# Refining a minibinder against ribosome-binding factor A

Target, ribosome-binding factor A from the Parcubacteria group: MSSKRINQINSLLHQKLGEIFLSEFNFPAGALVSITRAETTGDLRHAKIYLSVIPDKFSGGVLALINKRLPFLHHELMKQLVLQRIPTLHFVIDEREKKALKIEALLDRVKREEPGA

Starting binder, 84 residues: MSLEEEMVKVVKEVIKKVEEIIKKGKVKRARVRLSKLKGLKLIKEVYGLVEREGDEWVLKVHIITKDGKSIFLPEIRFPPKKLQ

In silico complex, binder last:
């Protein structure tokens, strides 16, 4: 039973992908992107990375952007993680997490409530 | 407090730190981290990356929730005014 190791790998992938997404990716304007979970197979060869994209109309564009840069992501993970093998990444939309957030209202609240208060 | 309310609170704190960095005028790109956020029930950590793009500053925010989700907010843009 290697579930502890799988969970460690899932956490490392989640953390490093978050750092890379922040520093190296520009998602479409108006899109909120979330990594909801990572699931690595028991043989450690494949990992599904689940995404939620709001609003839904940006899902295809976000996936396309990420998929075009898969070799870059693999290379960055190889450089930054001390793992014998980096799982092949599979990015999918999380169909369980179709929540409707009011992103424009959230950003308006940040600006109207005087940034820096 | 809802997740949206916590997000508003932490984004305001990130912007405050970013404005201080911009005021000093020594960099065109900077990282900000908020951790050990007292009084928050849903958010664990917050990272910001601010970068000068032309006449604007662009802030990207990454929020990590306590249940293990990563949220990347839409870019926040503001013009550079009286930053020096």

The site has two neighboring parts. The binder's sheet meets a largely hydrophobic patch formed by target G18, F21, L22 and the strand from L32 to T36. The binder's first helix lies against the target's last helix, around L106, R109 and V110.

All structures and binding outcomes here are computed estimates, and none has been measured. Each step mutates the binder and is compared with the baseline, the best design so far. Mutations carry forward only when the baseline changes.

## Step 1: K60E

Binder K60, in strand 3, rests against target L22 and hydrogen-bonds to N26 and the backbone of L22 and F25. Glutamate brings a large predicted loss, and the variant cannot be placed reliably on the target. Lysine can donate hydrogen bonds to backbone carbonyls, whereas a shorter, negative side chain would probably repel them.

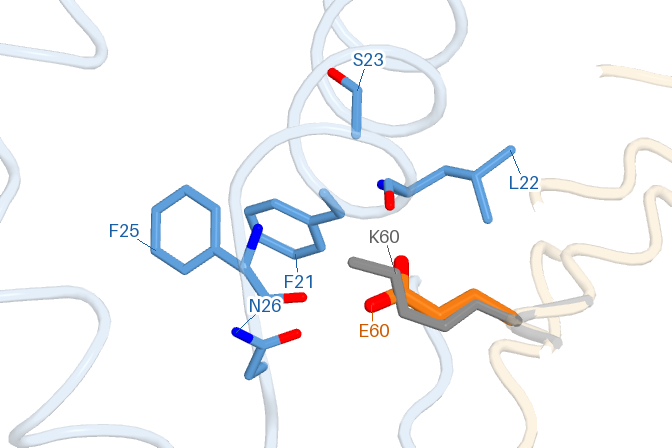
K60E laid onto the baseline pose near target L22, F25 and N26, with the old side chain gray, the new one orange and target residues blue. Each close-up shows one of several predicted models, with close polar atoms joined by dashes; a bond that most other predictions lack is treated as absent in the text.

## Step 2: V61W

Next along the strand, V61 only grazes target L22. With tryptophan, the design is predicted to bind far more weakly, and no convincing pose emerges. Adjacent strand residues point opposite ways, so this bulky ring may crowd the binder's own interior.

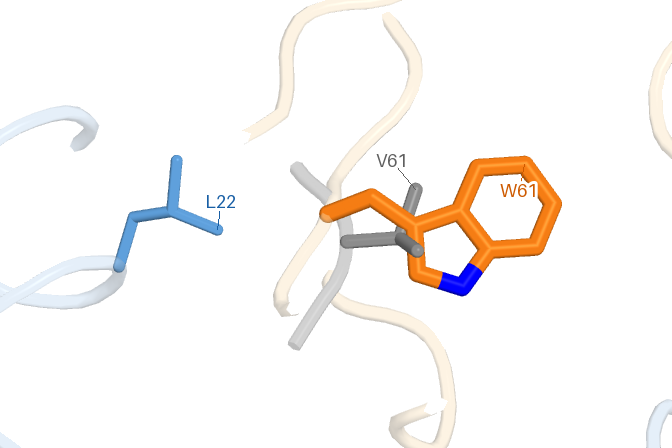
V61W beside target L22.

## Step 3: K12W+R29E+F72D

Binder K12 forms a salt bridge with target E113, and R29 hydrogen-bonds to the backbone of target S23. F72 nestles among target G18, F21, L22, V33 and I35, pairing backbones with V33.

The combination is expected to reduce affinity. The pose changes: W12 meets target V110, E114 and P115, E29 meets A29, and D72 sits by I54 and K99. Aspartate seems ill suited to the hydrophobic patch, but the three effects cannot be separated.

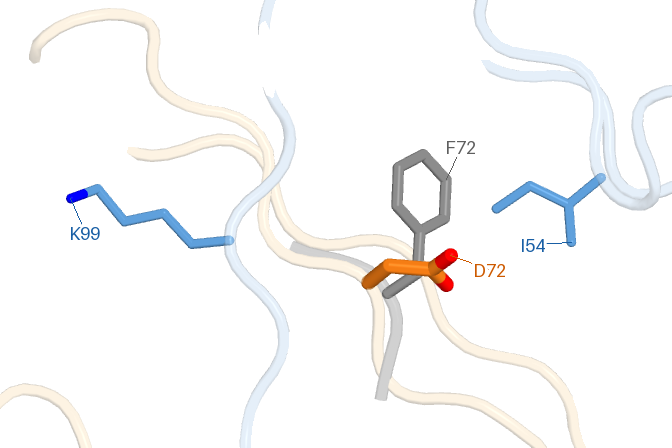
F72D near target I54 and K99, with the old binder laid onto the new pose.

## Step 4: R31Y

R31, in strand 1, makes only faint contact with target S23. The tyrosine variant is a poorer predicted binder. Its ring just brushes target L22 and S23, so the contacts do not explain the loss.

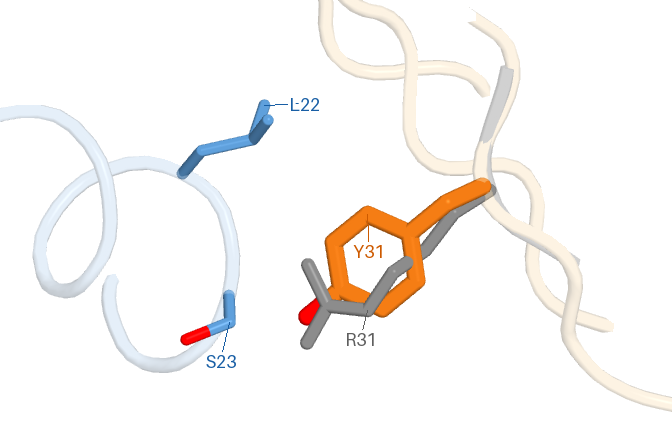
R31Y near target L22 and S23.

## Step 5: V61I

Here V61, at the fringe of target L22, gains one carbon. Predicted binding is essentially unchanged, and the baseline stays. Isoleucine makes the same slight contact and keeps valine's strand-friendly branching, suggesting that this position accepts modest growth though not tryptophan.

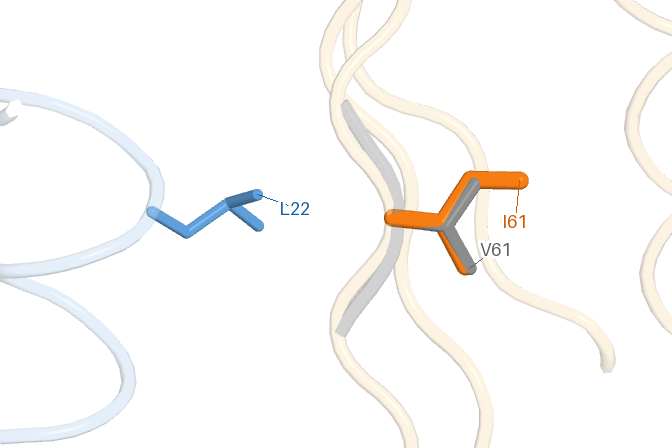
V61I beside target L22.

## Step 6: E5M

E5, in helix 1, lies just within reach of target R109. Methionine is predicted to be harmless but no better, and is not kept. It makes no lasting target contact, so the original opposite charges probably contribute little.

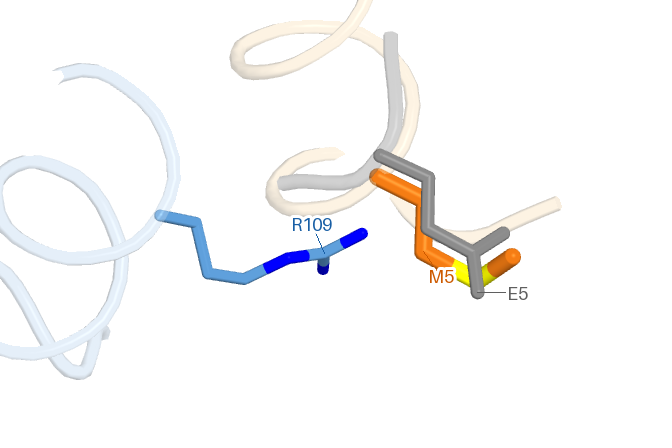
E5M near target R109.

## Step 7: I71L

I71, in strand 4, leans on target L32. Leucine leaves predicted affinity about where it was, and isoleucine stays. The new side chain skims target L32, V33 and S34, which suggests that close packing here is not critical.

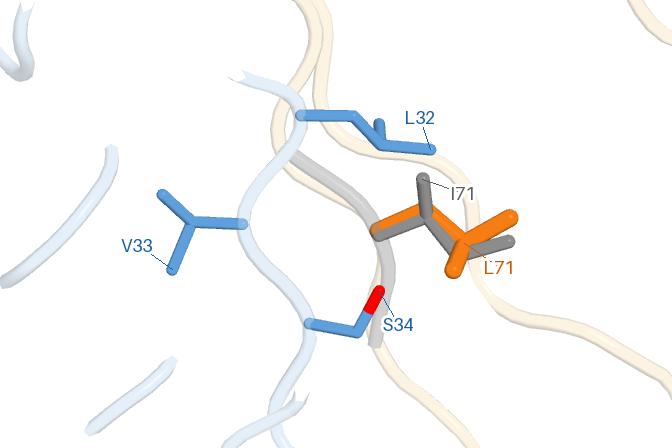
I71L alongside target L32, V33 and S34.

## Step 8: E75P

E75 sits in the loop after strand 4, in marginal contact with target N26. Proline gives a predicted gain, and this variant becomes the baseline.

The contacts do not account for it. P75 only grazes target F27, while binder K12 loses its packing and salt bridge with target E113, and binder S70 loses a backbone hydrogen bond to target H14. Proline restricts backbone motion, so it may hold the loop in a useful shape.

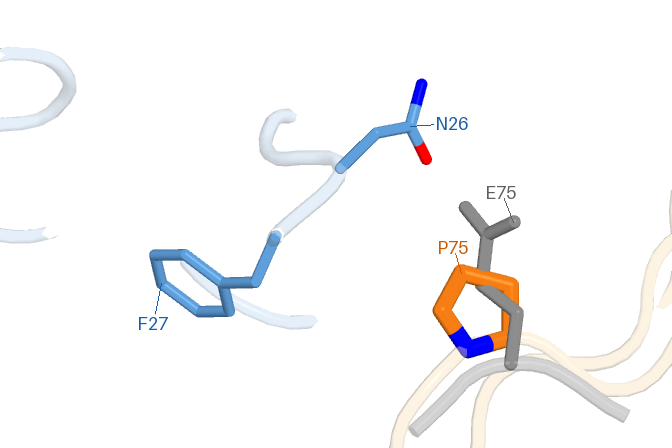
E75P near target N26 and F27.

## Step 9: E19R+V61T+H62Q

Binder E19, in helix 1, has no consistent target contact. V61 brushes target L22, and H62 lies against target G18 and L22. Together, the mutations are expected to enhance affinity, and all three enter the baseline.

R19 forms a salt bridge with target E114. T61 and Q62 keep their predecessors' contacts, while binder P74 loses touch with target G30. Better charge matching is a plausible reason, but no variant isolates it.

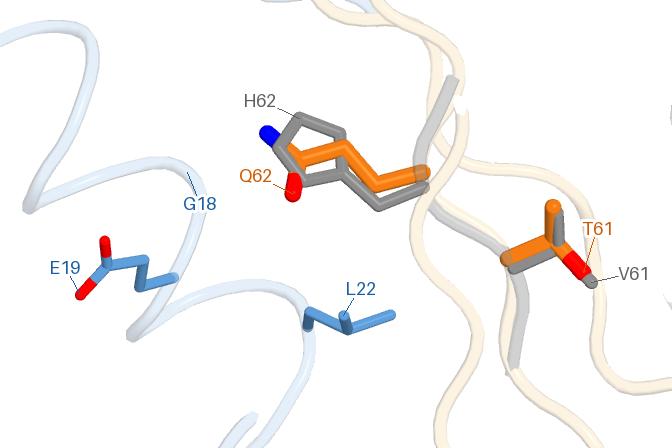
H62Q and V61T near target G18, E19 and L22.

## Step 10: F72N

In this baseline, F72 contacts target G18, F21, L22, F27, V33 and I35. Asparagine is predicted to be very harmful.

N72 keeps the backbone pairing with target V33 and adds a hydrogen bond to the backbone of G18, but the ring's packing disappears. Binder K60 and S70 also lose hydrogen bonds to target N26 and H14, respectively. Apparently a new polar contact cannot replace a well-buried hydrophobic ring.

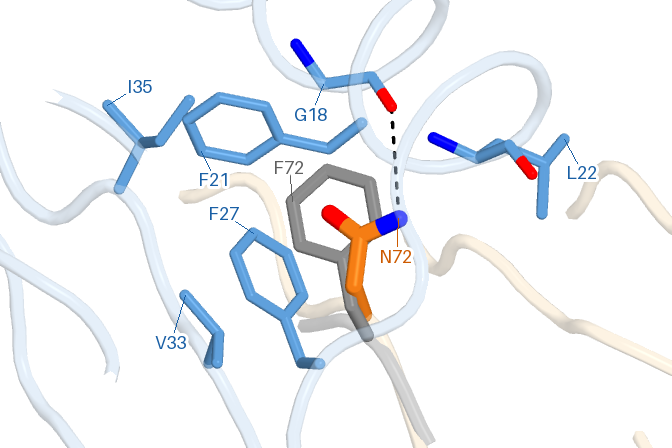
F72N among target G18, F21, L22, F27, V33 and I35.

## Step 11: L3F+R29Y+F72A

Binder L3 and R29 lightly touch target K99 and S23, respectively, while F72 fills the hydrophobic patch. This variant is a much poorer predicted binder.

It adopts another pose, with F3 making no stable contact, Y29 grazing target A29, and A72 pairing backbones with target K99. Losing the ring at 72 is the likeliest cause given step 10, though the other mutations may contribute.

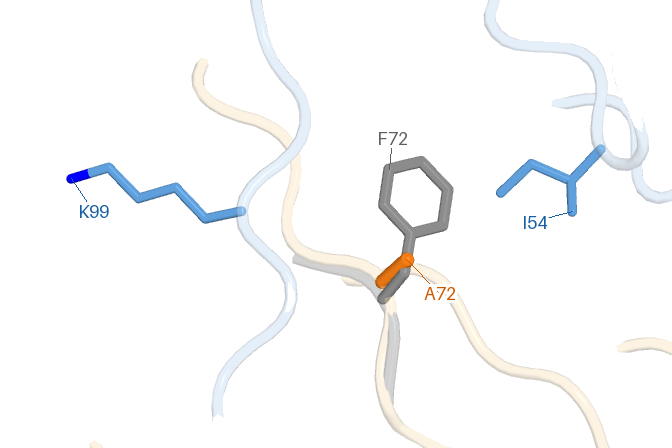
F72A near target I54 and K99, with the old binder laid onto the new pose.

## Step 12: E5P+V11Y+Y47Q

Binder V11 sits against target V110, while E5 and Y47 only skim target R109 and L22, respectively. The result is a predicted loss.

Y11 reaches both target L107 and V110, Q47 still skims L22, and P5 has no steady partner. Binder P74 also slips off target A29. Proline may disturb helix 1, since methionine at position 5 is tolerated, but it is not tested alone.

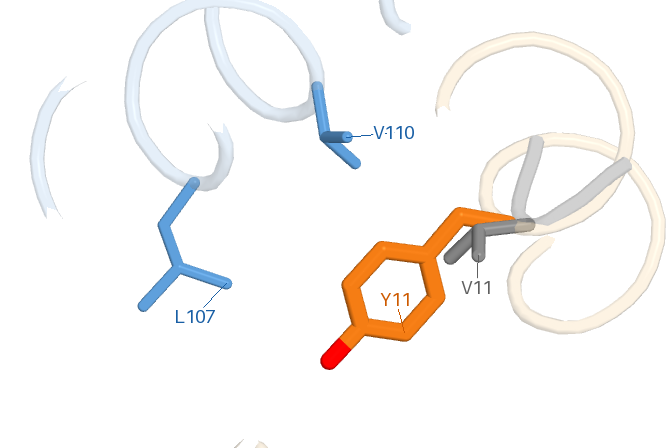
V11Y against target L107 and V110.

## Step 13: V8K+G68E+P74H

Binder V8 contacts target L106, R109 and V110, and G68 hydrogen-bonds through its backbone to target H14. P74 lies among target A29, A31, I103 and L107. The trio is predicted to bind more weakly.

E68 preserves the backbone bond, but K8 puts a positive charge near target R109, and H74 retains only L107. Repulsion and poorer loop packing may outweigh new contacts elsewhere, such as binder L73 with target I103.

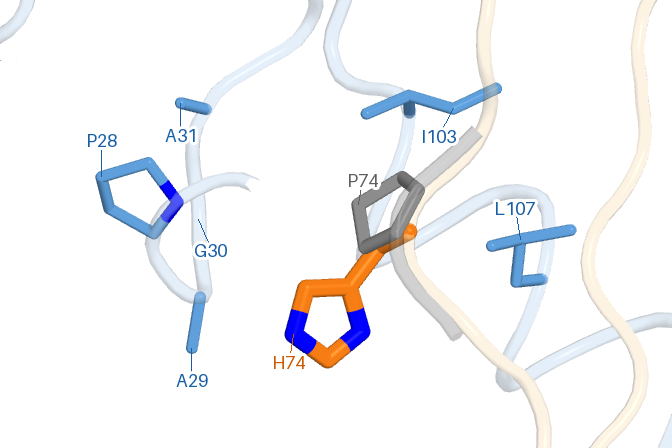
P74H near target A29, A31, I103 and L107.

## Step 14: I71D+P74Y+I76Y

Binder I71 rests on target L32, and both P74 and I76 touch target L107. These mutations are expected to reduce affinity sharply, leaving no dependable pose. A charge beside target L32 or two large rings crowding the loop region could be responsible.

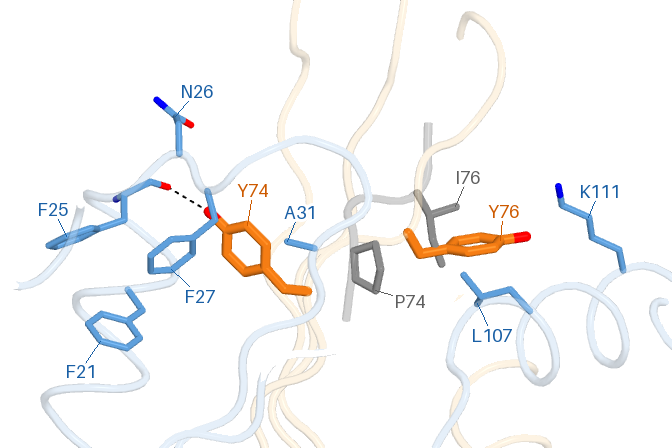
P74Y and I76Y near target F27, A31 and L107.

## Step 15: E45R

E45, in strand 2, has no persistent contact with the target. Reversing its charge is predicted to be neutral, so the baseline stands. Arginine finds no partner either, as would be expected away from the interface.

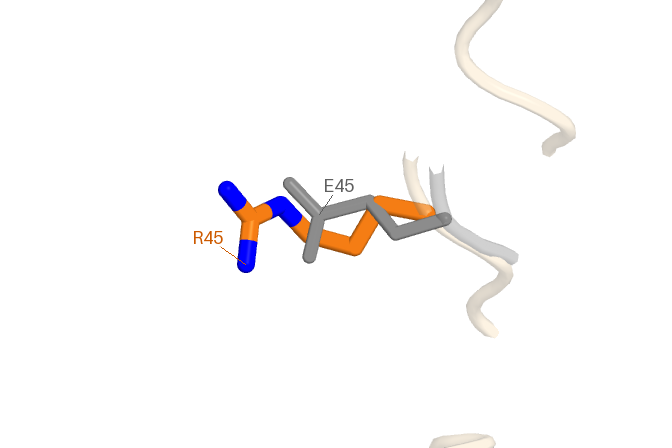
E45R, with no target residue close enough to be drawn.

## Step 16: L73W

L73, in the loop following F72, makes only glancing contact with target L32, I103 and L106. The tryptophan variant is predicted to bind more tightly and becomes the baseline.

W73 settles against target L106, L107 and V110. Its broad ring probably covers a hydrophobic helix face that leucine hardly reaches. That appears to outweigh two lost contacts: binder M7 with target L106, and binder P74 with target I103.

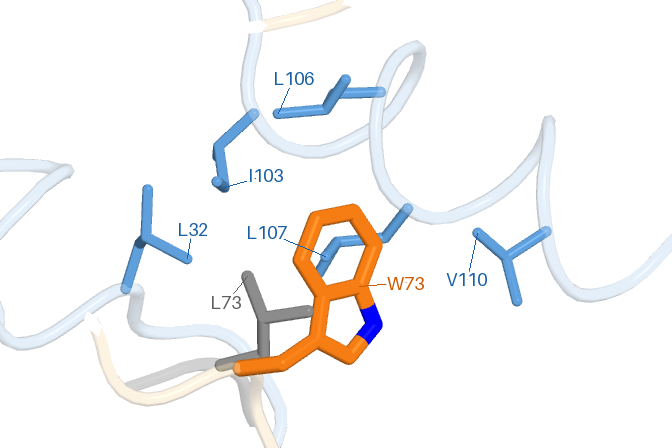
L73W near target L106, L107 and V110.

## Step 17: V8W+T61F+P74I

Binder V8 lies against target R109 and V110, T61 grazes target L22, and P74 contacts target A29 and L107. A large predicted loss follows, with no trustworthy pose. Phenylalanine at 61 may crowd the binder as tryptophan seems to, although extra bulk at 8 or losing the loop proline could also matter.

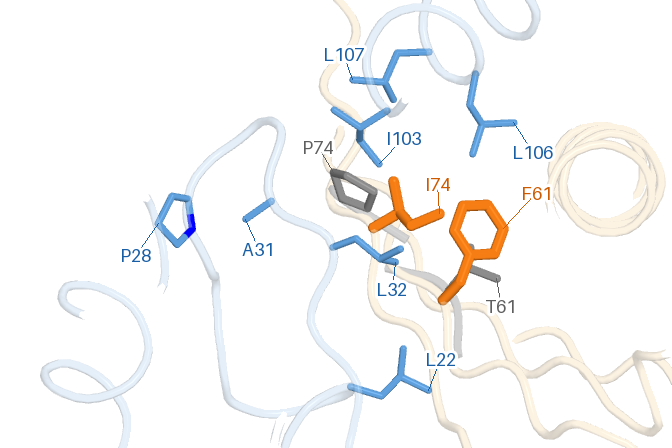
P74I and T61F near target L22, A31 and L107.

## Step 18: E4F+K12E+L49F

Binder E4 touches target L101 and L106, K12 touches target E113, and L49 touches target L22 and S23. This set is predicted to be harmful.

F49 keeps leucine's partners, but F4 shifts to target V110 and E12 loses contact. Binder V8 and V11 both leave target V110, and new hydrogen bonds from the sheet to target S23 and N26 do not appear to compensate. Helix 1 seems displaced, perhaps by the ring at 4 or by repulsion between E12 and target E113.

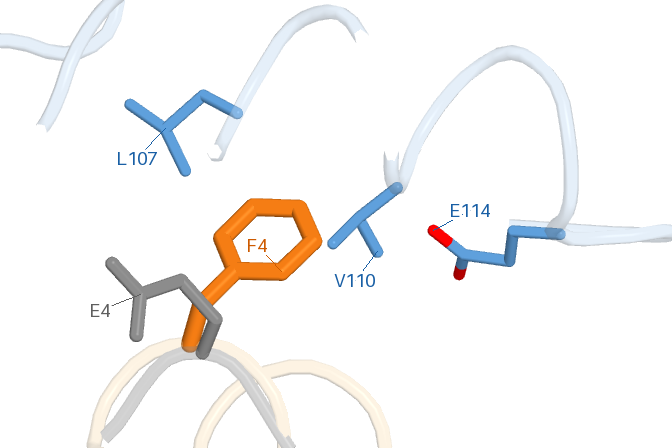
E4F near target L107, V110 and E114, with the old binder laid onto the new pose.

## Step 19: E5F

E5 still sits at the edge of target R109. Phenylalanine makes no appreciable difference to predicted binding and is not adopted. Its contact with R109 is just as slight, so, like methionine, it probably buries little surface.

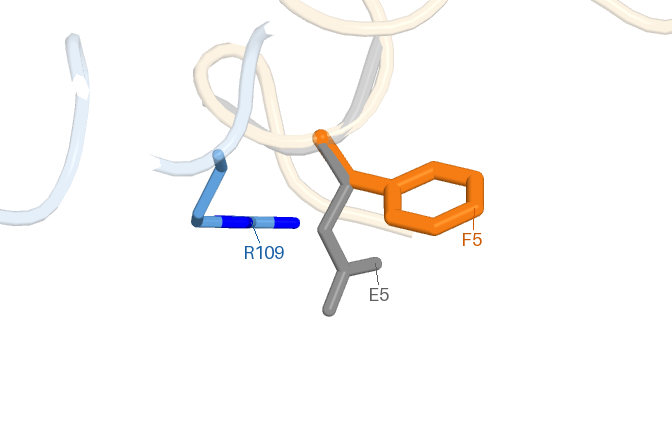
E5F near target R109.

## The resulting design

The best design is the step 16 baseline, carrying E19R+V61T+H62Q+L73W+E75P. It is a far better predicted binder than the start, with a confidently modelled interface.

Final binder: MSLEEEMVKVVKEVIKKVREIIKKGKVKRARVRLSKLKGLKLIKEVYGLVEREGDEWVLKTQIITKDGKSIFWPPIRFPPKKLQ

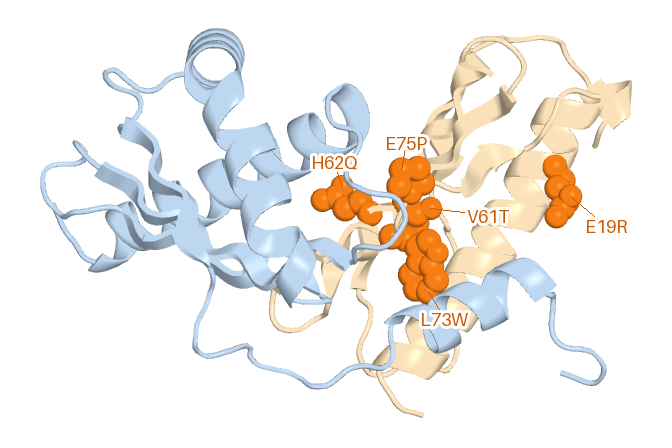
The whole final complex, with the target pale blue, the binder pale orange and side chains that differ from the start as orange spheres.

## What this target wants

The predictions favor a hydrophobic ring at binder position 72, seated among target G18, F21, L22, V33 and I35. Around it, binder S70 and F72 pair backbones with the target strand, while binder K60 supplies hydrogen bonds at target L22, F25 and N26. Asparagine at 72 or glutamate at 60 alone causes a large predicted loss.

They also favor tryptophan at binder 73, covering target L106, L107 and V110, and proline at 75. Binder P74 and the compact V8 and V11 seem worth keeping, though they are changed only in combinations. The step 9 trio earns credit as a group, and its R19 salt bridge is not among the final model's main contacts.

Binder positions 5 and 45 offer no predicted gain from the single mutations tried, and 71 accepts either isoleucine or leucine. The predictions argue against large rings at binder 61 and tyrosine at 31, and more tentatively against like charges beside target R109 or E113. Added bulk appears to pay where it meets hydrophobic target surface without displacing the existing anchors.